# Single changes to a minibinder against an archaeal PIN domain protein

The target was a ribonuclease PIN domain-containing protein from Archaea.

Target sequence: MRPVIDANVLMHGRRNYNFRKASTVPQVIDELESSDSRLKADTLDLDVRRPSEDSMEQVEDKADEIFAKVSKADKALLALALDSGEKLITDDKDLQNLASHLDISFEAFLGSEIDEQLEWRKVCSNCGEEVSSPPCPRCGSGQVRRKLDQCS

Starting binder: MSMEELERLFEEAKERFKDDPEKMEIYETAYNRREAYKRLEENPSEENYARWRLYGYLFRKAAEYLVEEANQ

The two are predicted to dock like this:
């Protein structure tokens, strides 16, 4: 058993994990270098792997389909979870949501798991009307924002 | 500091921590990370470059921590 972990989970390795083996992707290096990382105490048996191109494509296609708000490293983590069949451990709810849409098992580390699938909708920044493309049909505004909504 | 100098200081720091189980576990983990990236250097490929980079980073951060602790 070797869960896939993100940079945030790896950074909390100062103390006991409830797992001793993990995997991650090399793309997390950029997140570690850009943050105030405190990796000095980690004791994991950590395997670092690049995900397959096929799994990356599946993840990217799903992310585009649901307008997921995730980083390049996040997509690689999900792709590695697809390749390995292992669960993903993350507190990032955007990552949990995309995992749910891909039928990837996931678990929170210190936070909580989402209990519903979500997708982004585009809405007018001025009036809140749902908009597929500007200008807003209700108020004429050209400003659009993304809003997270439940998939039922 | 160069990676070669850091590696030397890292190995010297071991004696300071031989009676400290927590720091010895960090030492052993870092040691294994160094061995992993050195093996990747011996078998270069695009795939191994990405892994080498991350294992090297993890080693460097842990080794710098232990070397600092040895000097206190």
């Amino acid at each position: 058993m070797r869960p896939v972990i993100d940079a945030n989970v790896l950074m909390h390795g100062r103390r006991n994990y409830n797992f001793r083996k993990a995997s991650t992707v090399p793309q997390v290096i950029d997140e570690l270098e850009s943050s105030d990382s405190r990796l000095k105490a980690d004791t994991l048996d950590l395997d670092v792997r690049r995900p397959s191109e096929d799994s990356m494509e599946q993840v990217e296609d799903k992310a585009d389909e649901i307008f997921a708000k995730v980083s390049k490293a996040d997509k690689a983590l999900l792709a590695l979870a697809l390749d390995s069949g292992e669960k993903l451990i993350t507190d990032d709810k955007d990552l949990q949501n995309l995992a749910s849409h891909l039928d990837i098992s996931f678990e929170a580390f210190l936070g909580s798991e989402i209990d519903e699938q979500l997708e982004w909708r585009k809405v007018c920044s001025n009036c809140g009307e749902e908009v597929s493309s500007p200008p807003c049909p209700r108020c004429g505004s050209g400003q659009v924002r993304r809003k997270l909504d439940q998939c039922s | 500091m160069s990676m070669e100098e850091l590696e030397r200081l890292f190995e010297e720091a071991k004696e300071r921590f031989k009676d400290d189980p927590e720091k010895m576990e960090i030492y052993e983990t870092a040691y294994n990370r160094r061995e992993a990236y050195k093996r990747l250097e011996e078998n270069p490929s695009e795939e191994n470059y990405a892994r080498w980079r991350l294992y090297g980073y993890l080693f460097r951060k842990a080794a710098e921590y232990l070397v600092e602790e040895a000097n206190q």

Every structure and outcome here was a computed prediction, and none was measured in a laboratory.

Round 1. The first change was tyrosine 65 to aspartate, in the binder's third helix, where the tyrosine had no steady contact with the target. With aspartate engineered in, the target was predicted to find the binder a far looser partner. No reliable bound arrangement emerged, a loss that the contacts did not explain.

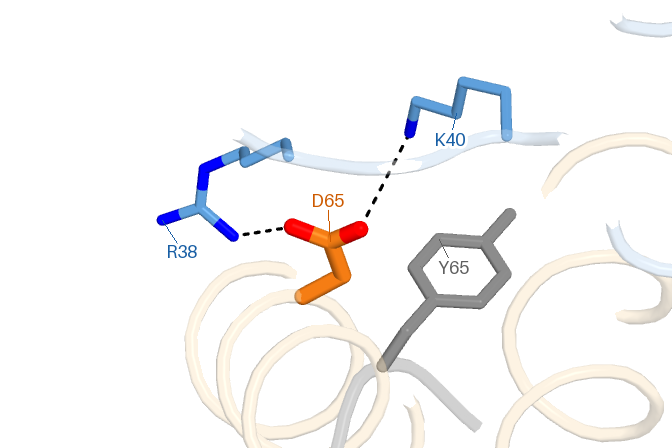
Tyrosine 65 to aspartate near target Arg38 and Lys40, with the old side chain gray, the new one orange and target residues blue. Only one of the repeated predictions is pictured each time, with dashes for its possible hydrogen bonds; the text goes by what most predictions agree on, which may be fewer bonds.

Round 2. The same residue was changed again, tyrosine 65 to asparagine. Introducing this amide was expected to lower binding sharply. The binder's placement was again uncertain, so negative charge alone seemed unlikely to explain the aspartate result.

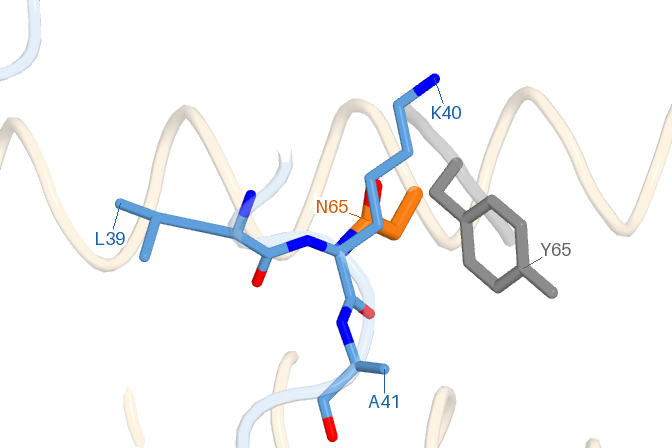
Tyrosine 65 to asparagine, overlaid on the parent's pose near target Leu39, Lys40 and Ala41.

Round 3. Arginine 53 to alanine altered a third-helix residue that lay against target Ile29 and formed salt bridges with Asp30 and Glu33. Versus the parent, the variant was predicted to be much the weaker binder. It had no dependable pose, plausibly because a methyl group could neither cover the isoleucine nor pair with the two acids.

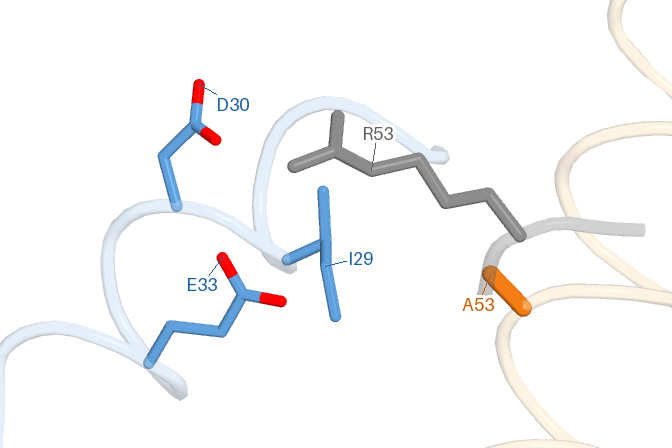
Arginine 53 to alanine, overlaid on the parent's pose beside target Ile29, Asp30 and Glu33.

Round 4. Leucine 58 to glutamate, also in the third helix, replaced a side chain that touched target Leu10. The target was expected to hold this variant far more loosely. No convincing complex formed, perhaps because glutamate fitted poorly in a nonpolar space suited to leucine.

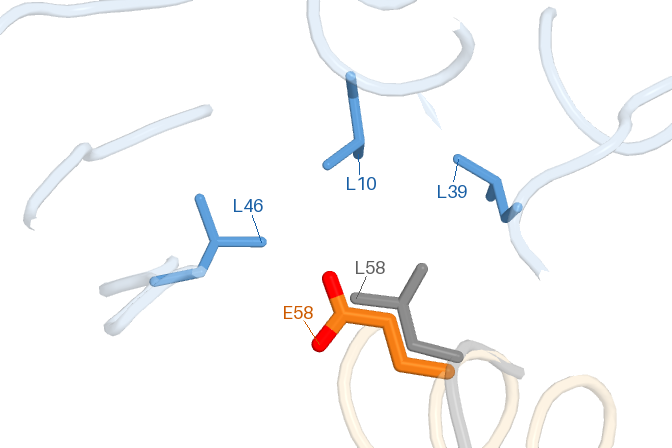
Leucine 58 to glutamate, overlaid on the parent's pose near target Leu10, Leu39 and Leu46.

Round 5. In the second helix, glutamate 25 to tyrosine exchanged a residue that paired with target Arg20 and rested on Thr43. The change greatly lowered predicted binding. The docking became uncertain, and losing the charge pair while adding a bulky ring was a likely cause.

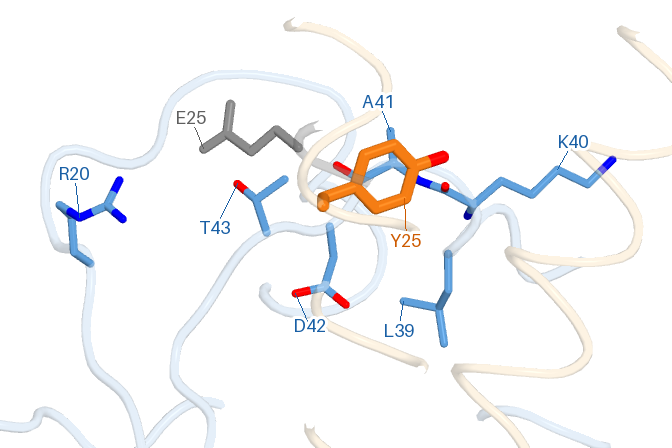
Glutamate 25 to tyrosine, overlaid on the parent's pose near target Arg20 and the Leu39 to Thr43 loop.

Round 6. Leucine 58 to isoleucine returned to the binder's contact with target Leu10. Against the parent, this variant was modelled as a far weaker binder. It too lacked a reliable pose. Since isoleucine is equally large and nonpolar but branches nearer the backbone, the position appeared to depend on leucine's shape or its greater preference for helices.

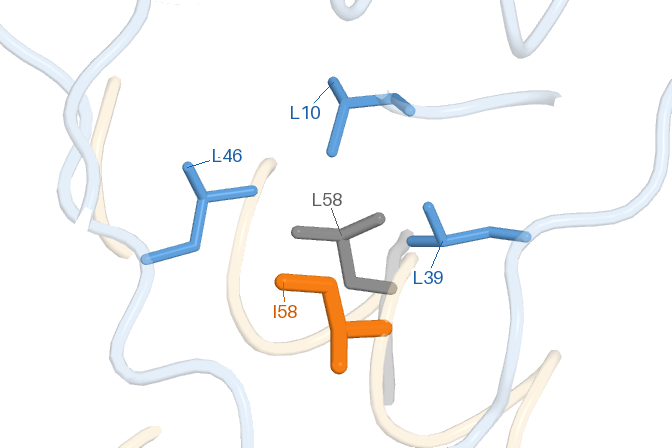
Leucine 58 to isoleucine near target Leu10, Leu39 and Leu46.

Round 7. Tyrosine 55 to lysine changed a third-helix residue that hydrogen-bonded to the backbone of target Leu46 and Val48 and leaned on Val48. With lysine in place, the target was predicted to find the binder a looser partner. Its position could not be settled, possibly because a flexible, charged chain substituted poorly for a rigid ring holding a hydroxyl against the strand.

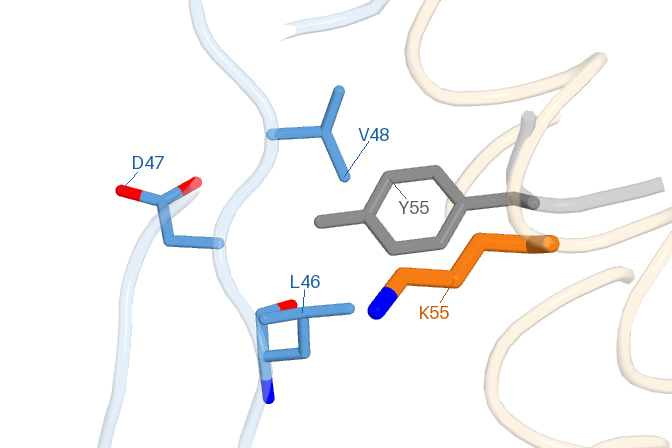
Tyrosine 55 to lysine, overlaid on the parent's pose beside target Leu46, Asp47 and Val48.

Round 8. Arginine 33 to proline, in the second helix, replaced the binder's salt-bridge partner for target Asp42, which also hydrogen-bonded to the Leu44 backbone. Introducing proline was expected to reduce binding severely. No trustworthy complex was found. Proline could make neither interaction and may also have distorted the helix.

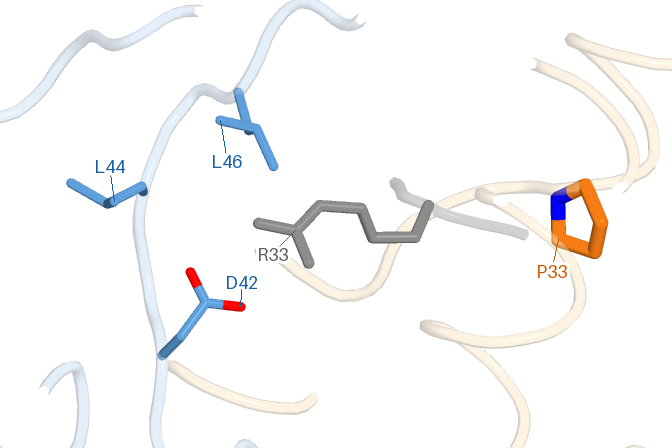
Arginine 33 to proline, overlaid on the parent's pose near target Asp42, Leu44 and Leu46.

Round 9. Tyrosine 65 to histidine put a smaller aromatic ring at a position without steady target contacts. Beside the parent, the variant was predicted to be much the weaker binder. Its pose was unresolved, suggesting that a ring alone was insufficient.

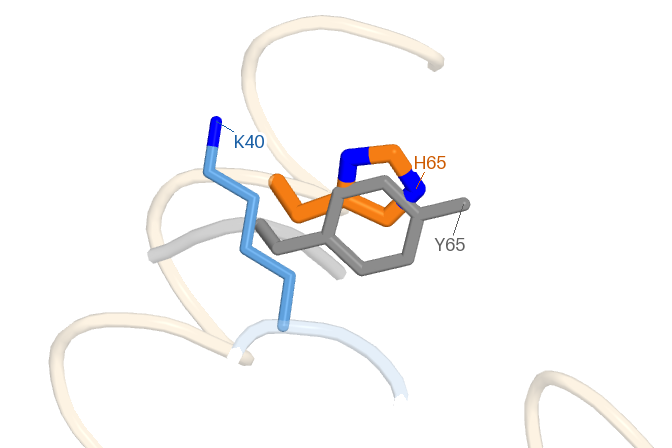
Tyrosine 65 to histidine, overlaid on the parent's pose near target Lys40.

Round 10. Arginine 53 to lysine revisited the residue touching target Ile29, Asp30 and Glu33. The target was expected to hold this variant more loosely. Lysine kept both salt bridges but left Ile29. Among other shifts, binder Tyr57 also lost Ile29, and binder Glu25 lost target Arg20. Taken with the larger loss for alanine, this suggested that both positive charge and arginine's packing mattered.

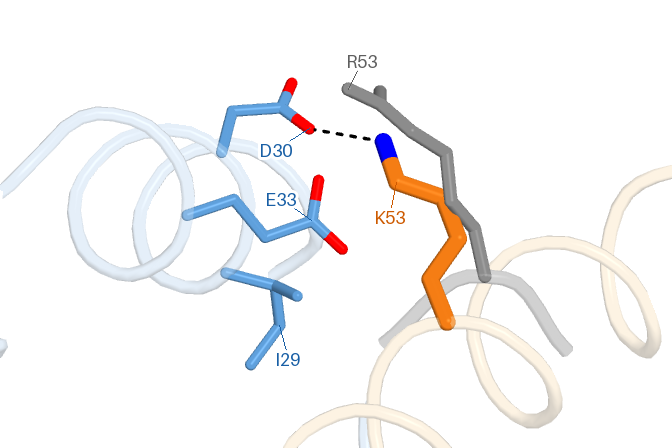
Arginine 53 to lysine beside target Ile29, Asp30 and Glu33.

Round 11. Tyrosine 65 to leucine placed an aliphatic side chain where the parent made no lasting contact. The change cut predicted binding steeply, and no reliable pose remained. Acid, amide, small ring and hydrocarbon had all fallen short, so tyrosine may have supported the fold or the docking in a way its contacts did not reveal.

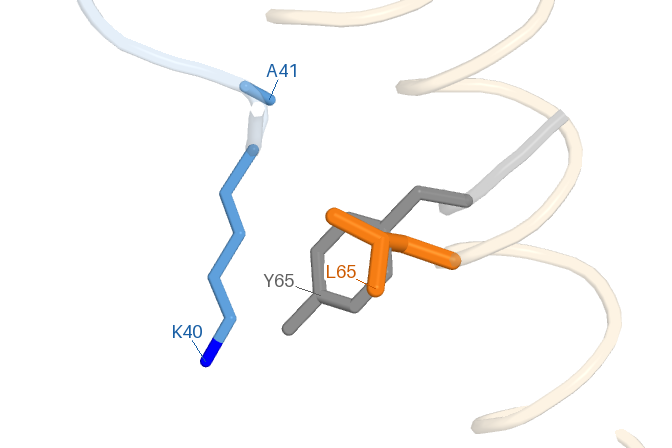
Tyrosine 65 to leucine near target Lys40 and Ala41.

Round 12. Alanine 50 to aspartate changed a small third-helix residue that rested on target Pro26. Versus the parent, the variant was predicted to be a far stronger binder, and it became the new parent. Aspartate kept the Pro26 contact, reached Val48 and formed a salt bridge with target Arg50. Binder Leu54 gained target Leu46, while binder Tyr57 lost Ile29. The gain probably came from a short acid that paired with the arginine without giving up close packing.

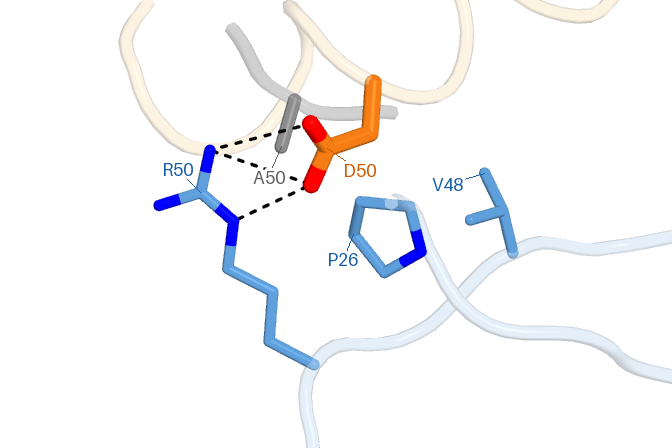
Alanine 50 to aspartate beside target Pro26, Val48 and Arg50.

Round 13. Isoleucine 26 to glutamine, in the second helix, altered a residue that sat against target Ala41. With glutamine engineered in, the target was predicted to find the binder a tighter partner, and this variant became the parent, retaining Asp50. Glutamine still touched Ala41 and added a hydrogen bond to its backbone. Binder Lys61 gained a hydrogen bond to the target's Ser37 backbone, and binder Ala62 and Tyr65 met target Ala41 and Lys40, respectively. The amide may have steadied this loop against both helices.

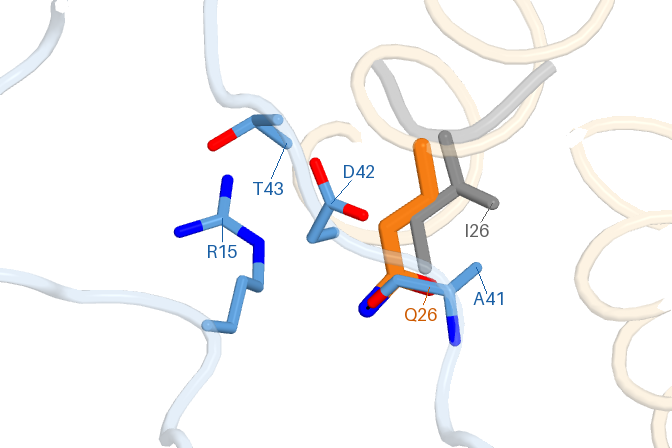
Isoleucine 26 to glutamine near target Arg15, Ala41, Asp42 and Thr43.

Round 14. Asparagine 32 to histidine changed a second-helix residue with no steady target contact. Introducing histidine left predicted binding about the same, and the parent was kept. Histidine likewise made no lasting contact, which probably explained the tolerance, although binder Glu22 and Glu25 both lost target Arg15.

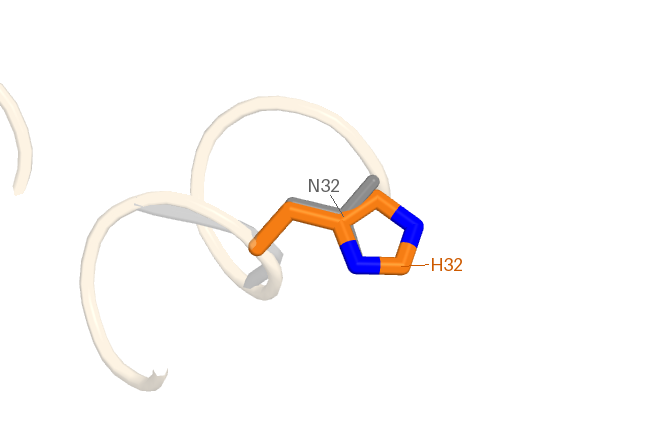
Asparagine 32 to histidine, with no target residue close enough to be drawn.

Round 15. Arginine 51 to asparagine replaced a third-helix residue that paired with target Asp47 and touched Val48, while lying near the like-charged Arg49. Compared with the parent, the variant was modelled as much the weaker binder. Asparagine touched Val48 and hydrogen-bonded to its backbone, but the salt bridge was gone, as was binder Glu22's contact with target Arg15. Attraction to Asp47 apparently outweighed any repulsion from Arg49.

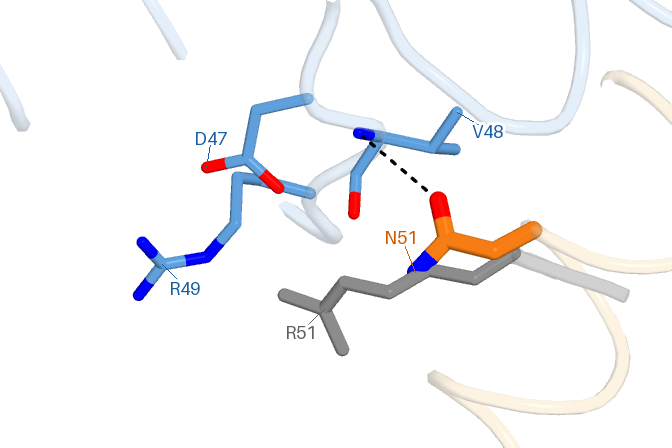
Arginine 51 to asparagine beside target Asp47, Val48 and Arg49.

Round 16. Tyrosine 57 to valine changed a third-helix residue that lay against target Leu32 and Glu33 and hydrogen-bonded to the Leu32 backbone. The target was expected to find this variant a far looser partner. Valine touched both residues but lacked the hydrogen bond. The second helix's contacts also shifted, and binder Gln26 lost its bond to target Ala41. Tyrosine's reach and hydroxyl probably helped seat the whole binder.

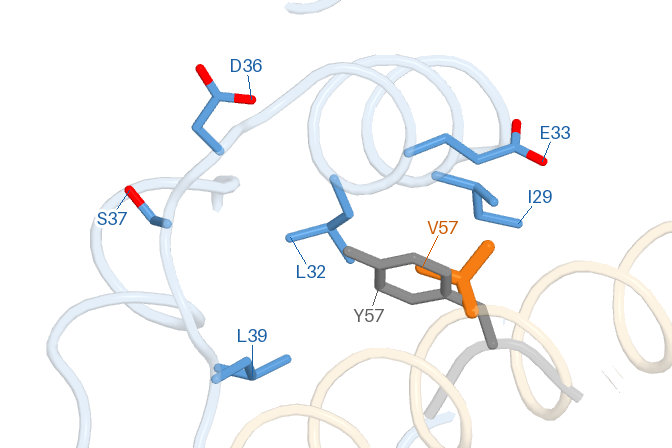
Tyrosine 57 to valine near target Ile29, Leu32, Glu33 and Leu39.

Round 17. Arginine 33 to valine revisited the binder's link to target Asp42 and the Leu44 backbone. Introducing valine was predicted to lower binding greatly. Valine only grazed target Ala41 and Asp42, and binder Gln26 again lost its hydrogen bond. Because valine shared proline's large loss without its backbone constraint, the missing arginine interactions were the likelier common cause.

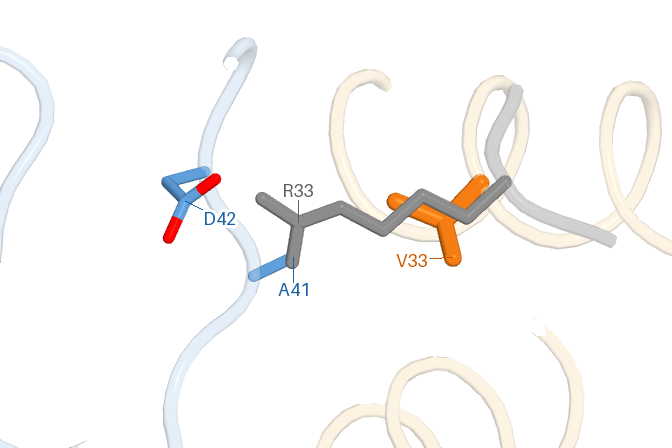
Arginine 33 to valine near target Ala41 and Asp42, with the old binder overlaid on the new pose.

The best design came from round 13 and carried alanine 50 to aspartate and isoleucine 26 to glutamine. It had a confidently modelled interface and was predicted to bind far better than the starting design.

Final binder: MSMEELERLFEEAKERFKDDPEKMEQYETAYNRREAYKRLEENPSEENYDRWRLYGYLFRKAAEYLVEEANQ

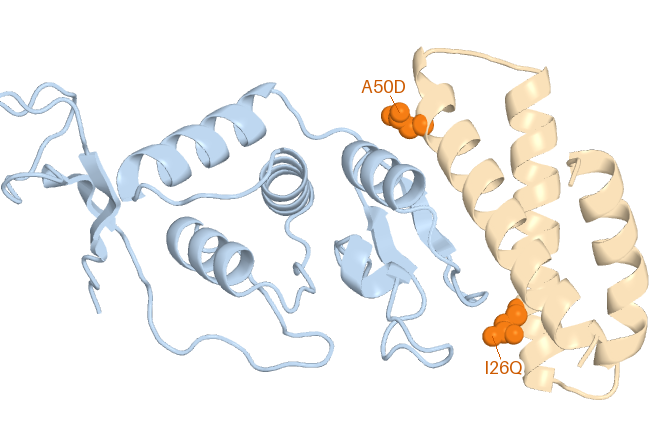
The final complex, with the target pale blue, the binder pale orange and the side chains that differ from the start as orange spheres.

Against this target, the predictions favored matched charges: binder Glu25 and Asp50 opposite target Arg20 and Arg50, and binder arginines at 33, 51 and 53 opposite target Asp42, Asp47 and the Asp30 and Glu33 pair. They also favored side chains that both packed and hydrogen-bonded to the target's backbone, namely Gln26 at Ala41, Tyr55 along the Leu46 strand and Tyr57 at Leu32. Binder Leu58 and Tyr65 were best retained, although contacts explained their value less well, while position 32 tolerated histidine. The changes to avoid were removing a paired charge, replacing these tyrosines with smaller residues, and assuming that a similar side chain, such as lysine at 53 or isoleucine at 58, would serve equally well.